# Editing an antibody against an ArsR family regulator

An aspartate at the end of a helix stands out in this binding site, an acidic side chain beside a patch of largely nonpolar ones. It belongs to the target, a DNA-binding transcriptional regulator of the ArsR family from Alphaproteobacteria.

Target sequence: MAERLSCETANLQARIDEASAFLKKLSNPDRLLICCALCDGERSVRELEDLLGIRQPGLSQQLAELREAGLVSARKAGKQVFYQLADPRVSRFISTMHDLFCS

Starting antibody Fv: VH: QITLKESGPTLVKPTQTLTLTCTFSGFSLRTNGRPPSWIRQPPGKALEWLALIYRFLKNSNNPSLKSRLTVTKDTSKNQVVLTMTNMDPVDTATYYCARAGSQYSLDYWGQGTLVTVSS VL: DIQMTQSPSSLSTSVGDRVTITCRASQGIDDDVAWYQQKPGKAPKLLIYEASKLHSGVASRFSGSGSGTDFTFTISSLQPEDVATYFCQQGDRSRITFGQGTKLEIK

Folding the sequences together gives this model.
Amino acid sequence: MAERLSCETANLQARIDEASAFLKKLSNPDRLLICCALCDGERSVRELEDLLGIRQPGLSQQLAELREAGLVSARKAGKQVFYQLADPRVSRFISTMHDLFCS
Amino acid sequence: QITLKESGPTLVKPTQTLTLTCTFSGFSLRTNGRPPSWIRQPPGKALEWLALIYRFLKNSNNPSLKSRLTVTKDTSKNQVVLTMTNMDPVDTATYYCARAGSQYSLDYWGQGTLVTVSS
Amino acid sequence: DIQMTQSPSSLSTSVGDRVTITCRASQGIDDDVAWYQQKPGKAPKLLIYEASKLHSGVASRFSGSGSGTDFTFTISSLQPEDVATYFCQQGDRSRITFGQGTKLEIK
């Protein structure tokens, strides 16, 4: 019993800075909505603007924040840029948020 | 082995509300990121898109049917539900559920159910 | 909304012939085009996605090309089982619209 509690405490505490940074990136409402949209598959910048109502240049700024944090990645296809989730923890986090607030 | 199956009434009277259910097998609506879609086809006519159902966002509905059309999902039953109010004979069509893949290509379809609206 | 104009509306040709069906978008949609086959009494079947990519399990005689506004669907050598109606579809901007269809028959 004491060993299990110590192991779980050390495990989370050893990763707390990483977990805190992850939460900080996803605390922004626009970035959170972008991640929600990307749970349904990759999206172009135009699709994200249409789905979410986030106007330029703010949408591109939030996508850059997510990309630089490694939470999303981008690919070019012709003149369009498509974004997808790059961190598998994001979809799990969004699902947990949905369970907490919408169940 | 992914399958989709539409169920509901095949005959509806004008002004009544239509409710159709699509049941998914072989993948989970809770965890799968490929949005379901409803499509209809009047006999001998073109396909008409009705809705896309997202996991965490507000659904996308065809604007021409906006106030008549409601879509919901029940992840515990692995189902999506189409509700359409004030049915009219022009709404007579085969109703399909489908799954949207890459760039909204519809890679899996149910077999469809014909709904006839007549007195 | 983006309209998809498909031509011809019907086509009658012989087994072994090359079949070409075209679809024009009312505005640029890059490669956001899919093509479907629908046999009488059946649901549509996806053949081509992203303008030119062959869907899994689809015969190699089917192909697609184009970008922007003009798209082409080709059957290199018509087979008896290809009698069907063919539809183009766009999925740009999270909205789906379909072409009116091309009814393909064998003489």

Every structure and effect on binding here comes from computation, not experiment. Antibody residues carry H: or L: for the heavy or light chain, numbered sequentially along each; target residues have no prefix. The starting antibody is the first running best.

## Design 1: H: arginine 30 to tyrosine, H: phenylalanine 56 to asparagine, L: arginine 93 to lysine

The prediction flags this trio as probably far looser than the running best, which stays. Before the edits, H:Phe56 nestles among Cys36, Cys39, Ile94, Ser95 and His98, L:Arg93 forms a salt bridge with Asp50, and H:Arg30 grazes Asp99. The variant cannot be placed reliably. Small, polar asparagine seems a poor substitute for a packed ring, but no edit is isolated.

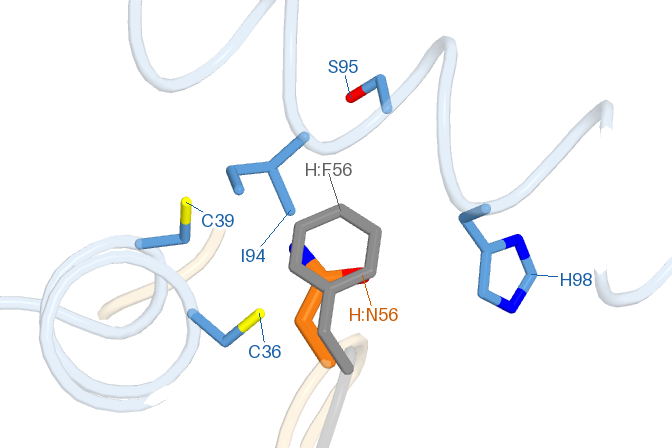
H: phenylalanine 56 to asparagine, overlaid on the earlier pose near Cys36, Ile94 and His98, with the old side chain gray, the new one orange and target residues blue. Dashes in these pictures mark polar contacts in a single prediction; the discussion ignores those that don't recur across predictions.

## Design 2: H: phenylalanine 56 to leucine, H: leucine 57 to arginine, L: arginine 93 to histidine

Scoring these edits predicts much poorer binding, so they are dropped. H:Leu57 originally rests against Cys36, Ala37 and Leu52. The new contacts are uncertain, but putting a charge on that nonpolar surface is plausibly costly, as is giving up the neighbouring ring or the arginine paired with Asp50.

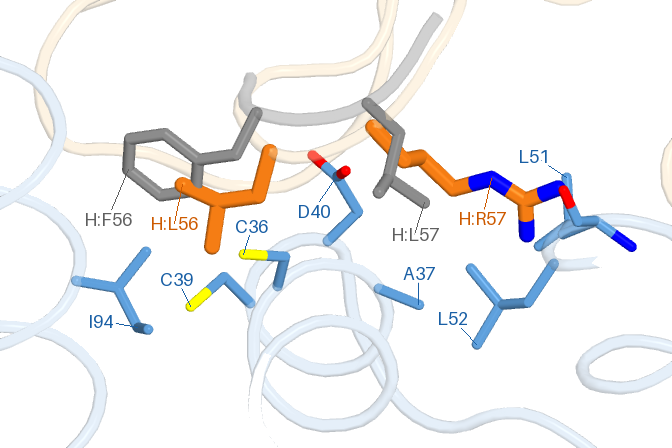
H: phenylalanine 56 to leucine and H: leucine 57 to arginine, overlaid on the earlier pose near Cys36, Ala37 and Leu52.

## Design 3: H: tyrosine 54 to leucine, H: phenylalanine 56 to tyrosine, L: glycine 91 to asparagine

This variant is expected to bind much more weakly than the running best and is set aside. H:Tyr54 starts against Asp40 and Leu51, while L:Gly91 only brushes Glu47. No dependable pose emerges; changing both aromatic residues of CDR-H2 may upset that loop's fit.

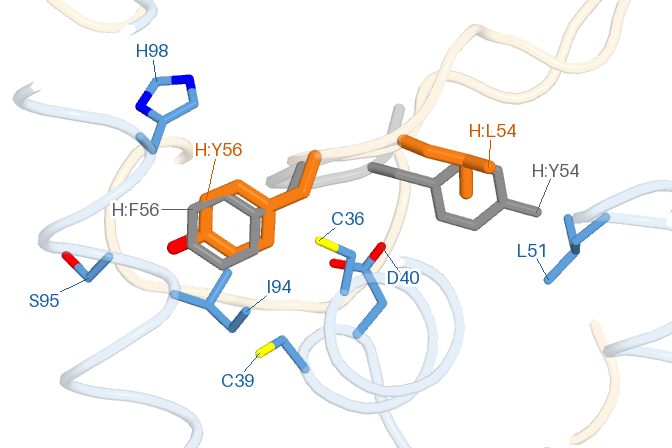
H: tyrosine 54 to leucine and H: phenylalanine 56 to tyrosine, near Asp40, Leu51 and His98.

## Design 4: H: arginine 30 to lysine, L: aspartate 92 to threonine, L: arginine 93 to asparagine

Modelling flags the combination as probably far looser, and it is discarded. In the running best, L:Asp92 pairs with Arg46 and L:Arg93 with Asp50. Neutral replacements can make neither salt bridge, a possible cause that the uncertain structure cannot confirm.

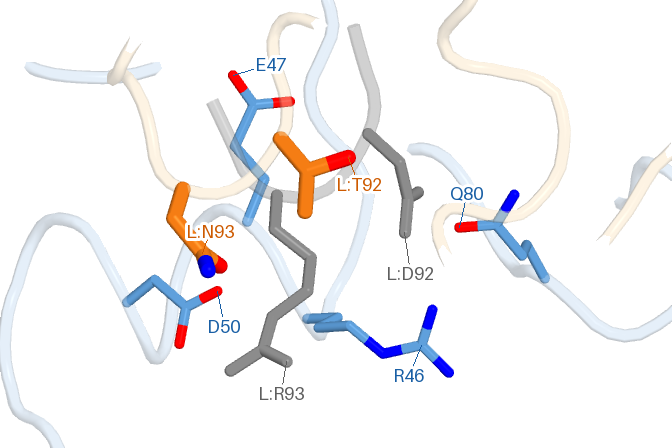
L: aspartate 92 to threonine and L: arginine 93 to asparagine, near Arg46 and Asp50.

## Design 5: H: glutamine 103 to methionine

Scoring this lone edit predicts much poorer binding, so glutamine stays. H:Gln103 lies against Phe82, whereas the variant finds no convincing placement. Methionine usually suits aromatic neighbours, so the contacts do not explain the result.

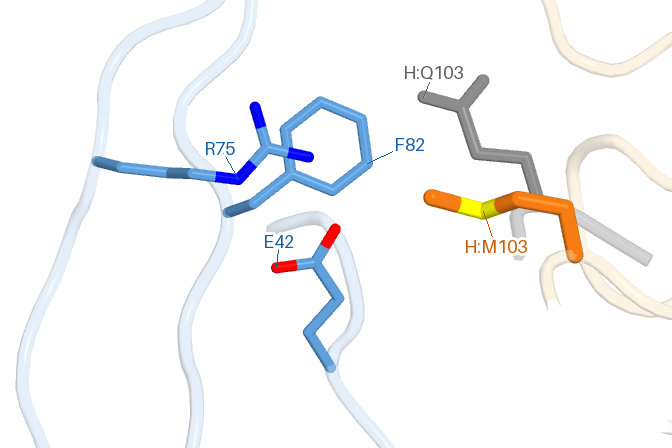
H: glutamine 103 to methionine, near Glu42, Arg75 and Phe82.

## Design 6: H: glutamine 103 to glycine, H: tyrosine 104 to asparagine, L: aspartate 92 to tyrosine

The variant is expected to show far weaker binding and is not kept. The original side chains touch Phe82, hydrogen-bond to Arg43 and pair with Arg46, respectively. Their replacements cannot be located with confidence, though glycine and asparagine may leave CDR-H3 more flexible and with less reach.

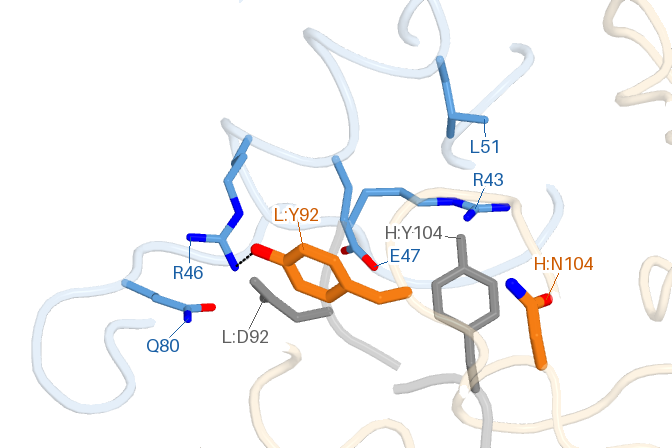
H: tyrosine 104 to asparagine and L: aspartate 92 to tyrosine, near Arg43 and Arg46.

## Design 7: H: glutamine 103 to tyrosine, H: tyrosine 104 to arginine, L: aspartate 92 to glutamate

The prediction flags this set as probably much looser, leaving the running best unchanged. Glutamate preserves the charge facing Arg46, but H:Arg104 could repel Arg43, the tyrosine's former partner. Without a trustworthy pose, that remains conjecture.

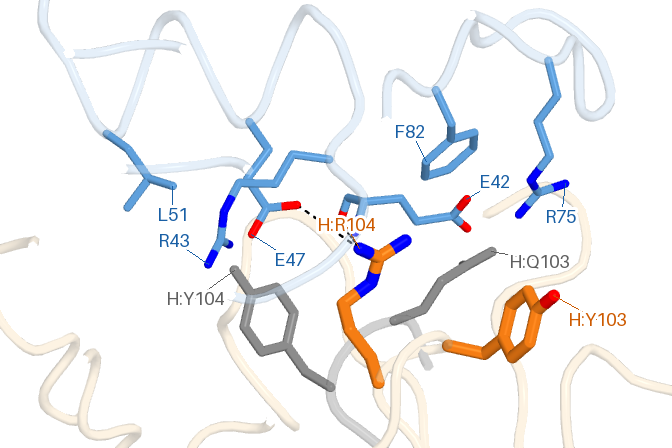
H: glutamine 103 to tyrosine and H: tyrosine 104 to arginine, near Arg43 and Phe82.

## Design 8: L: aspartate 31 to isoleucine

Scoring the isoleucine predicts much better binding, and this becomes the running best. L:Asp31 has no consistent partner, whereas L:Ile31 settles against Ala77 and Gly78. These small residues offer no charge to an aspartate, but give a branched hydrocarbon somewhere to rest.

The heavy chain gains too: H:Gly33 makes a backbone hydrogen bond with Gly41, H:Pro35 meets Asp40, and H:Ser102 hydrogen-bonds to Glu42. One edit apparently helps seat the whole antibody.

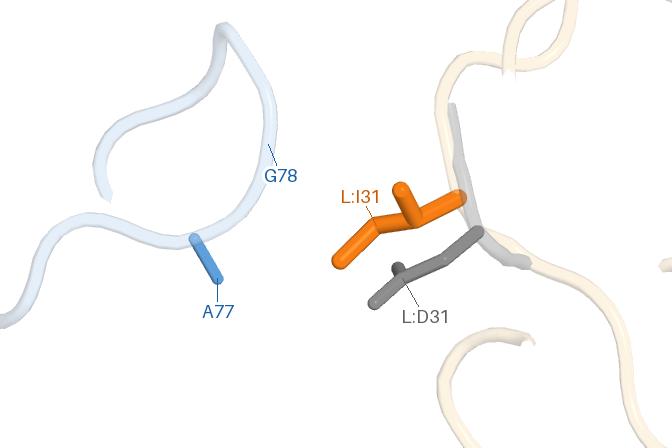
L: aspartate 31 to isoleucine, beside Ala77 and Gly78.

## Design 9: H: phenylalanine 56 to asparagine, H: leucine 57 to phenylalanine, L: aspartate 30 to lysine

This variant is expected to bind far more weakly than the running best and is dropped. L:Asp30 lies along the Gly78 loop, hydrogen-bonding to Gln80 and the Lys79 backbone. Lysine may break that arrangement while the heavy-chain edits disturb nonpolar packing, but the new contacts are unresolved.

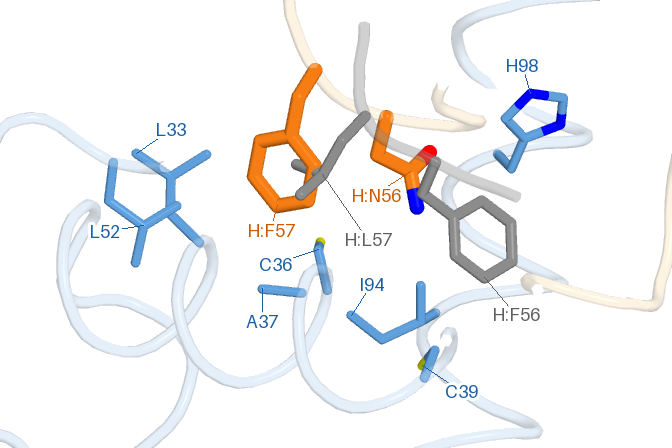
H: phenylalanine 56 to asparagine and H: leucine 57 to phenylalanine, near Cys36, Leu52 and Ile94.

## Design 10: L: isoleucine 31 to phenylalanine

Modelling flags phenylalanine as probably far looser, so isoleucine stays. The ring keeps Ala77 and Gly78 and even reaches Phe82. However, H:Pro35 loses Asp40, H:Ser102 loses Glu42 and L:Asp30 loses Gly78. The added bulk seems to buy a local contact at the expense of the wider fit.

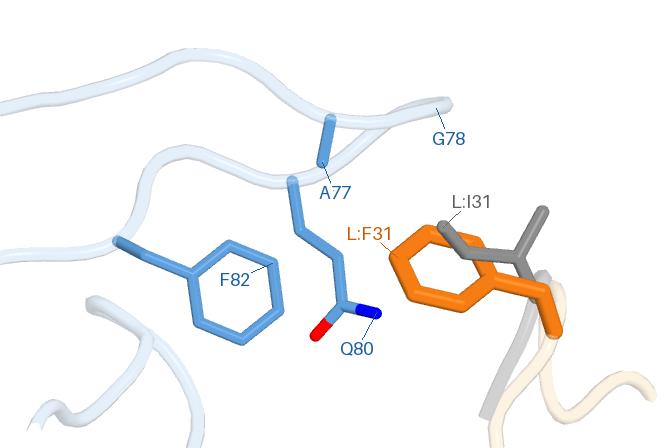
L: isoleucine 31 to phenylalanine, near Ala77, Gly78 and Phe82.

## Design 11: L: glutamate 50 to aspartate

Scoring the shorter acid predicts poorer binding, and it is rejected. L:Glu50 forms a salt bridge with Arg75 despite the like charge of nearby Glu42. Aspartate holds no stable contact, and the bond from H:Ser102 to Glu42 also disappears. Reach appears to matter along with charge.

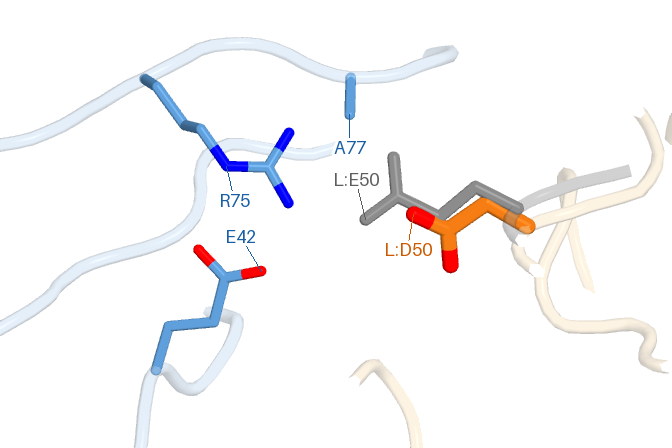
L: glutamate 50 to aspartate, near Glu42 and Arg75.

## Design 12: H: glutamine 103 to methionine, L: aspartate 32 to asparagine, L: aspartate 92 to tyrosine

The variant is expected to bind more strongly, and all three edits join the running best. H:Met103 keeps the Phe82 contact, and L:Asn32 keeps the hydrogen bond to Gln80. Both aspartates' salt bridges to Arg46 vanish, with L:Tyr92 only skimming Arg46 and Gln80, while L:Asp30 gains a bond to the Gln80 backbone.

Perhaps those bridges barely repay the cost of taking charges out of water, but no single edit can be credited. The same methionine fares badly alone in design 5, so its effect seems to depend on the surrounding sequence.

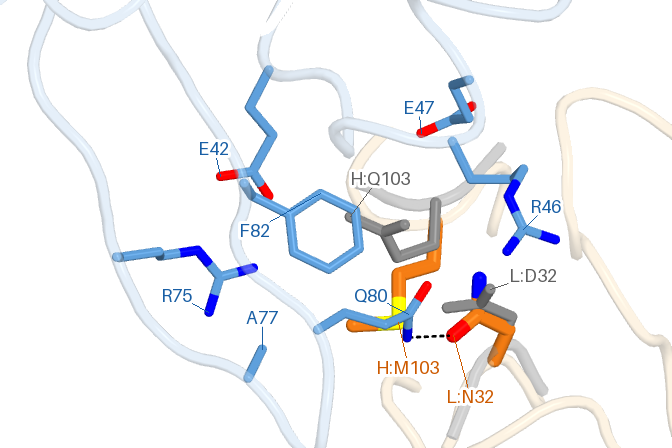
H: glutamine 103 to methionine and L: aspartate 32 to asparagine, near Arg46, Gln80 and Phe82.

## Design 13: H: phenylalanine 56 to tyrosine, L: tyrosine 92 to asparagine, L: serine 94 to methionine

The prediction flags these edits as probably looser, and none is kept. H:Tyr56 retains Cys39, Ile94 and His98 but loses Cys36 and Ser95, perhaps to accommodate its hydroxyl. L:Asn92 just brushes Gln80, and L:Met94 trades serine's hydrogen bond to Glu47 for packing against Glu47 and Leu51. Elsewhere, H:Tyr104 leaves Glu47, and H:Arg55 exchanges a bond to Ser95 for a salt bridge with Asp40. The cost could be shared.

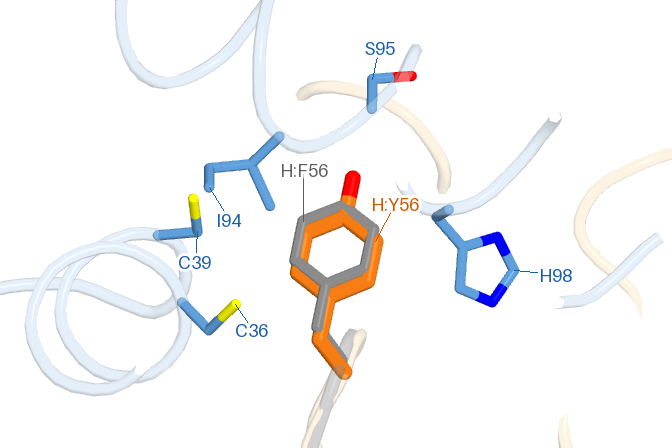
H: phenylalanine 56 to tyrosine, among Cys36, Cys39, Ile94, Ser95 and His98.

## Design 14: H: glycine 33 to proline, H: arginine 34 to glycine, H: serine 105 to arginine

Scoring this trio predicts better binding, making it the running best. H:Pro33 rests on Asp40, replacing glycine's backbone bond to Gly41. Where H:Arg34 only grazes Asp40, H:Gly34 bonds to it backbone to backbone. Rigid proline beside flexible glycine may shape CDR-H1 around the helix end, though the edits are not tested separately.

Neither H:Ser105 nor H:Arg105 steadily touches the target. H:Ser102 gains packing against Glu42, while hydrogen bonds are lost from H:Tyr104 to Arg43 and Glu47, and from L:Ser94 to Glu47.

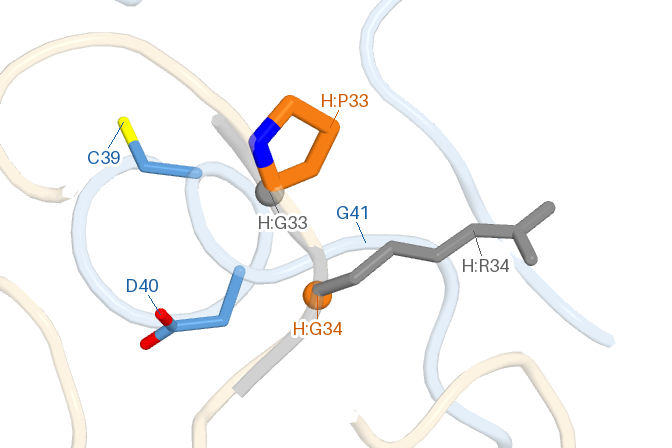
H: glycine 33 to proline and H: arginine 34 to glycine, beside Cys39, Asp40 and Gly41.

## Design 15: H: phenylalanine 56 to leucine

The leucine variant is expected to bind more weakly, so phenylalanine remains. Leucine reaches Cys36, Ile94 and His98 but misses Cys39 and Ser95, and a restored bond from H:Tyr104 to Glu47 does not compensate. Being hydrophobic is apparently not enough; this patch seems to suit a broad, flat ring.

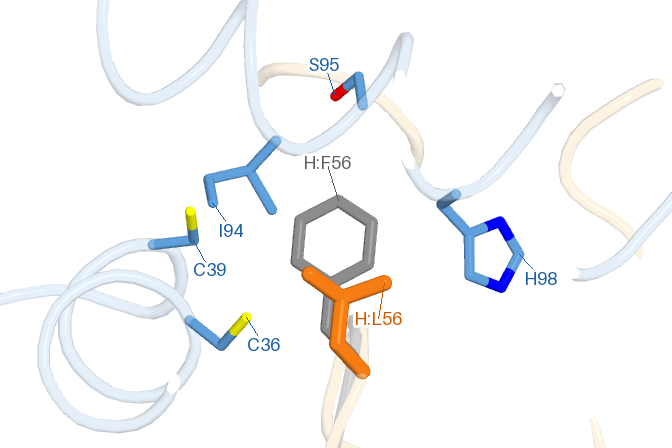
H: phenylalanine 56 to leucine, among Cys36, Cys39, Ile94, Ser95 and His98.

## What the target wants from a binder

Design 14 is the overall best, combining its edits with those of designs 8 and 12. Its interface is confidently modelled, and its predicted binding is far better than the starting antibody's.

Final sequence: VH: QITLKESGPTLVKPTQTLTLTCTFSGFSLRTNPGPPSWIRQPPGKALEWLALIYRFLKNSNNPSLKSRLTVTKDTSKNQVVLTMTNMDPVDTATYYCARAGSMYRLDYWGQGTLVTVSS VL: DIQMTQSPSSLSTSVGDRVTITCRASQGIDINVAWYQQKPGKAPKLLIYEASKLHSGVASRFSGSGSGTDFTFTISSLQPEDVATYFCQQGYRSRITFGQGTKLEIK

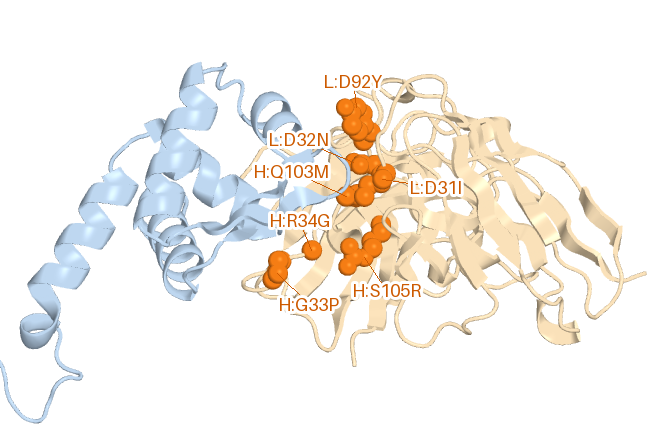
The final complex, with the target pale blue, the antibody pale orange and side chains that differ from the start as orange spheres.

On the helices, the predictions favor a plain aromatic ring at H:Phe56, with nonpolar H:Leu57 against Ala37, Leu51 and Leu52. Asp40 is held by packing from H:Pro33, H:Pro35 and H:Tyr54, and by backbone hydrogen bonds from H:Gly34 and H:Arg55.

Along the strands and their connecting loop, they favor a medium-sized hydrophobic side chain at L:Ile31, the clearest single gain, flanked by L:Asp30 and L:Asn32 as polar partners for Gln80. H:Met103 covers Phe82, and small, polar H:Ser102 bonds to Glu42 and Arg75. Long charged side chains complete the interface: L:Glu50 with Arg75, L:Arg93 with Asp50 and H:Arg30 with Asp99.

The predictions discourage enlarging L:Ile31 to a ring, shortening L:Glu50 or replacing H:Phe56, although polar replacements there appear only alongside other edits. They favor side chains that fit their own patch while leaving the other loops seated.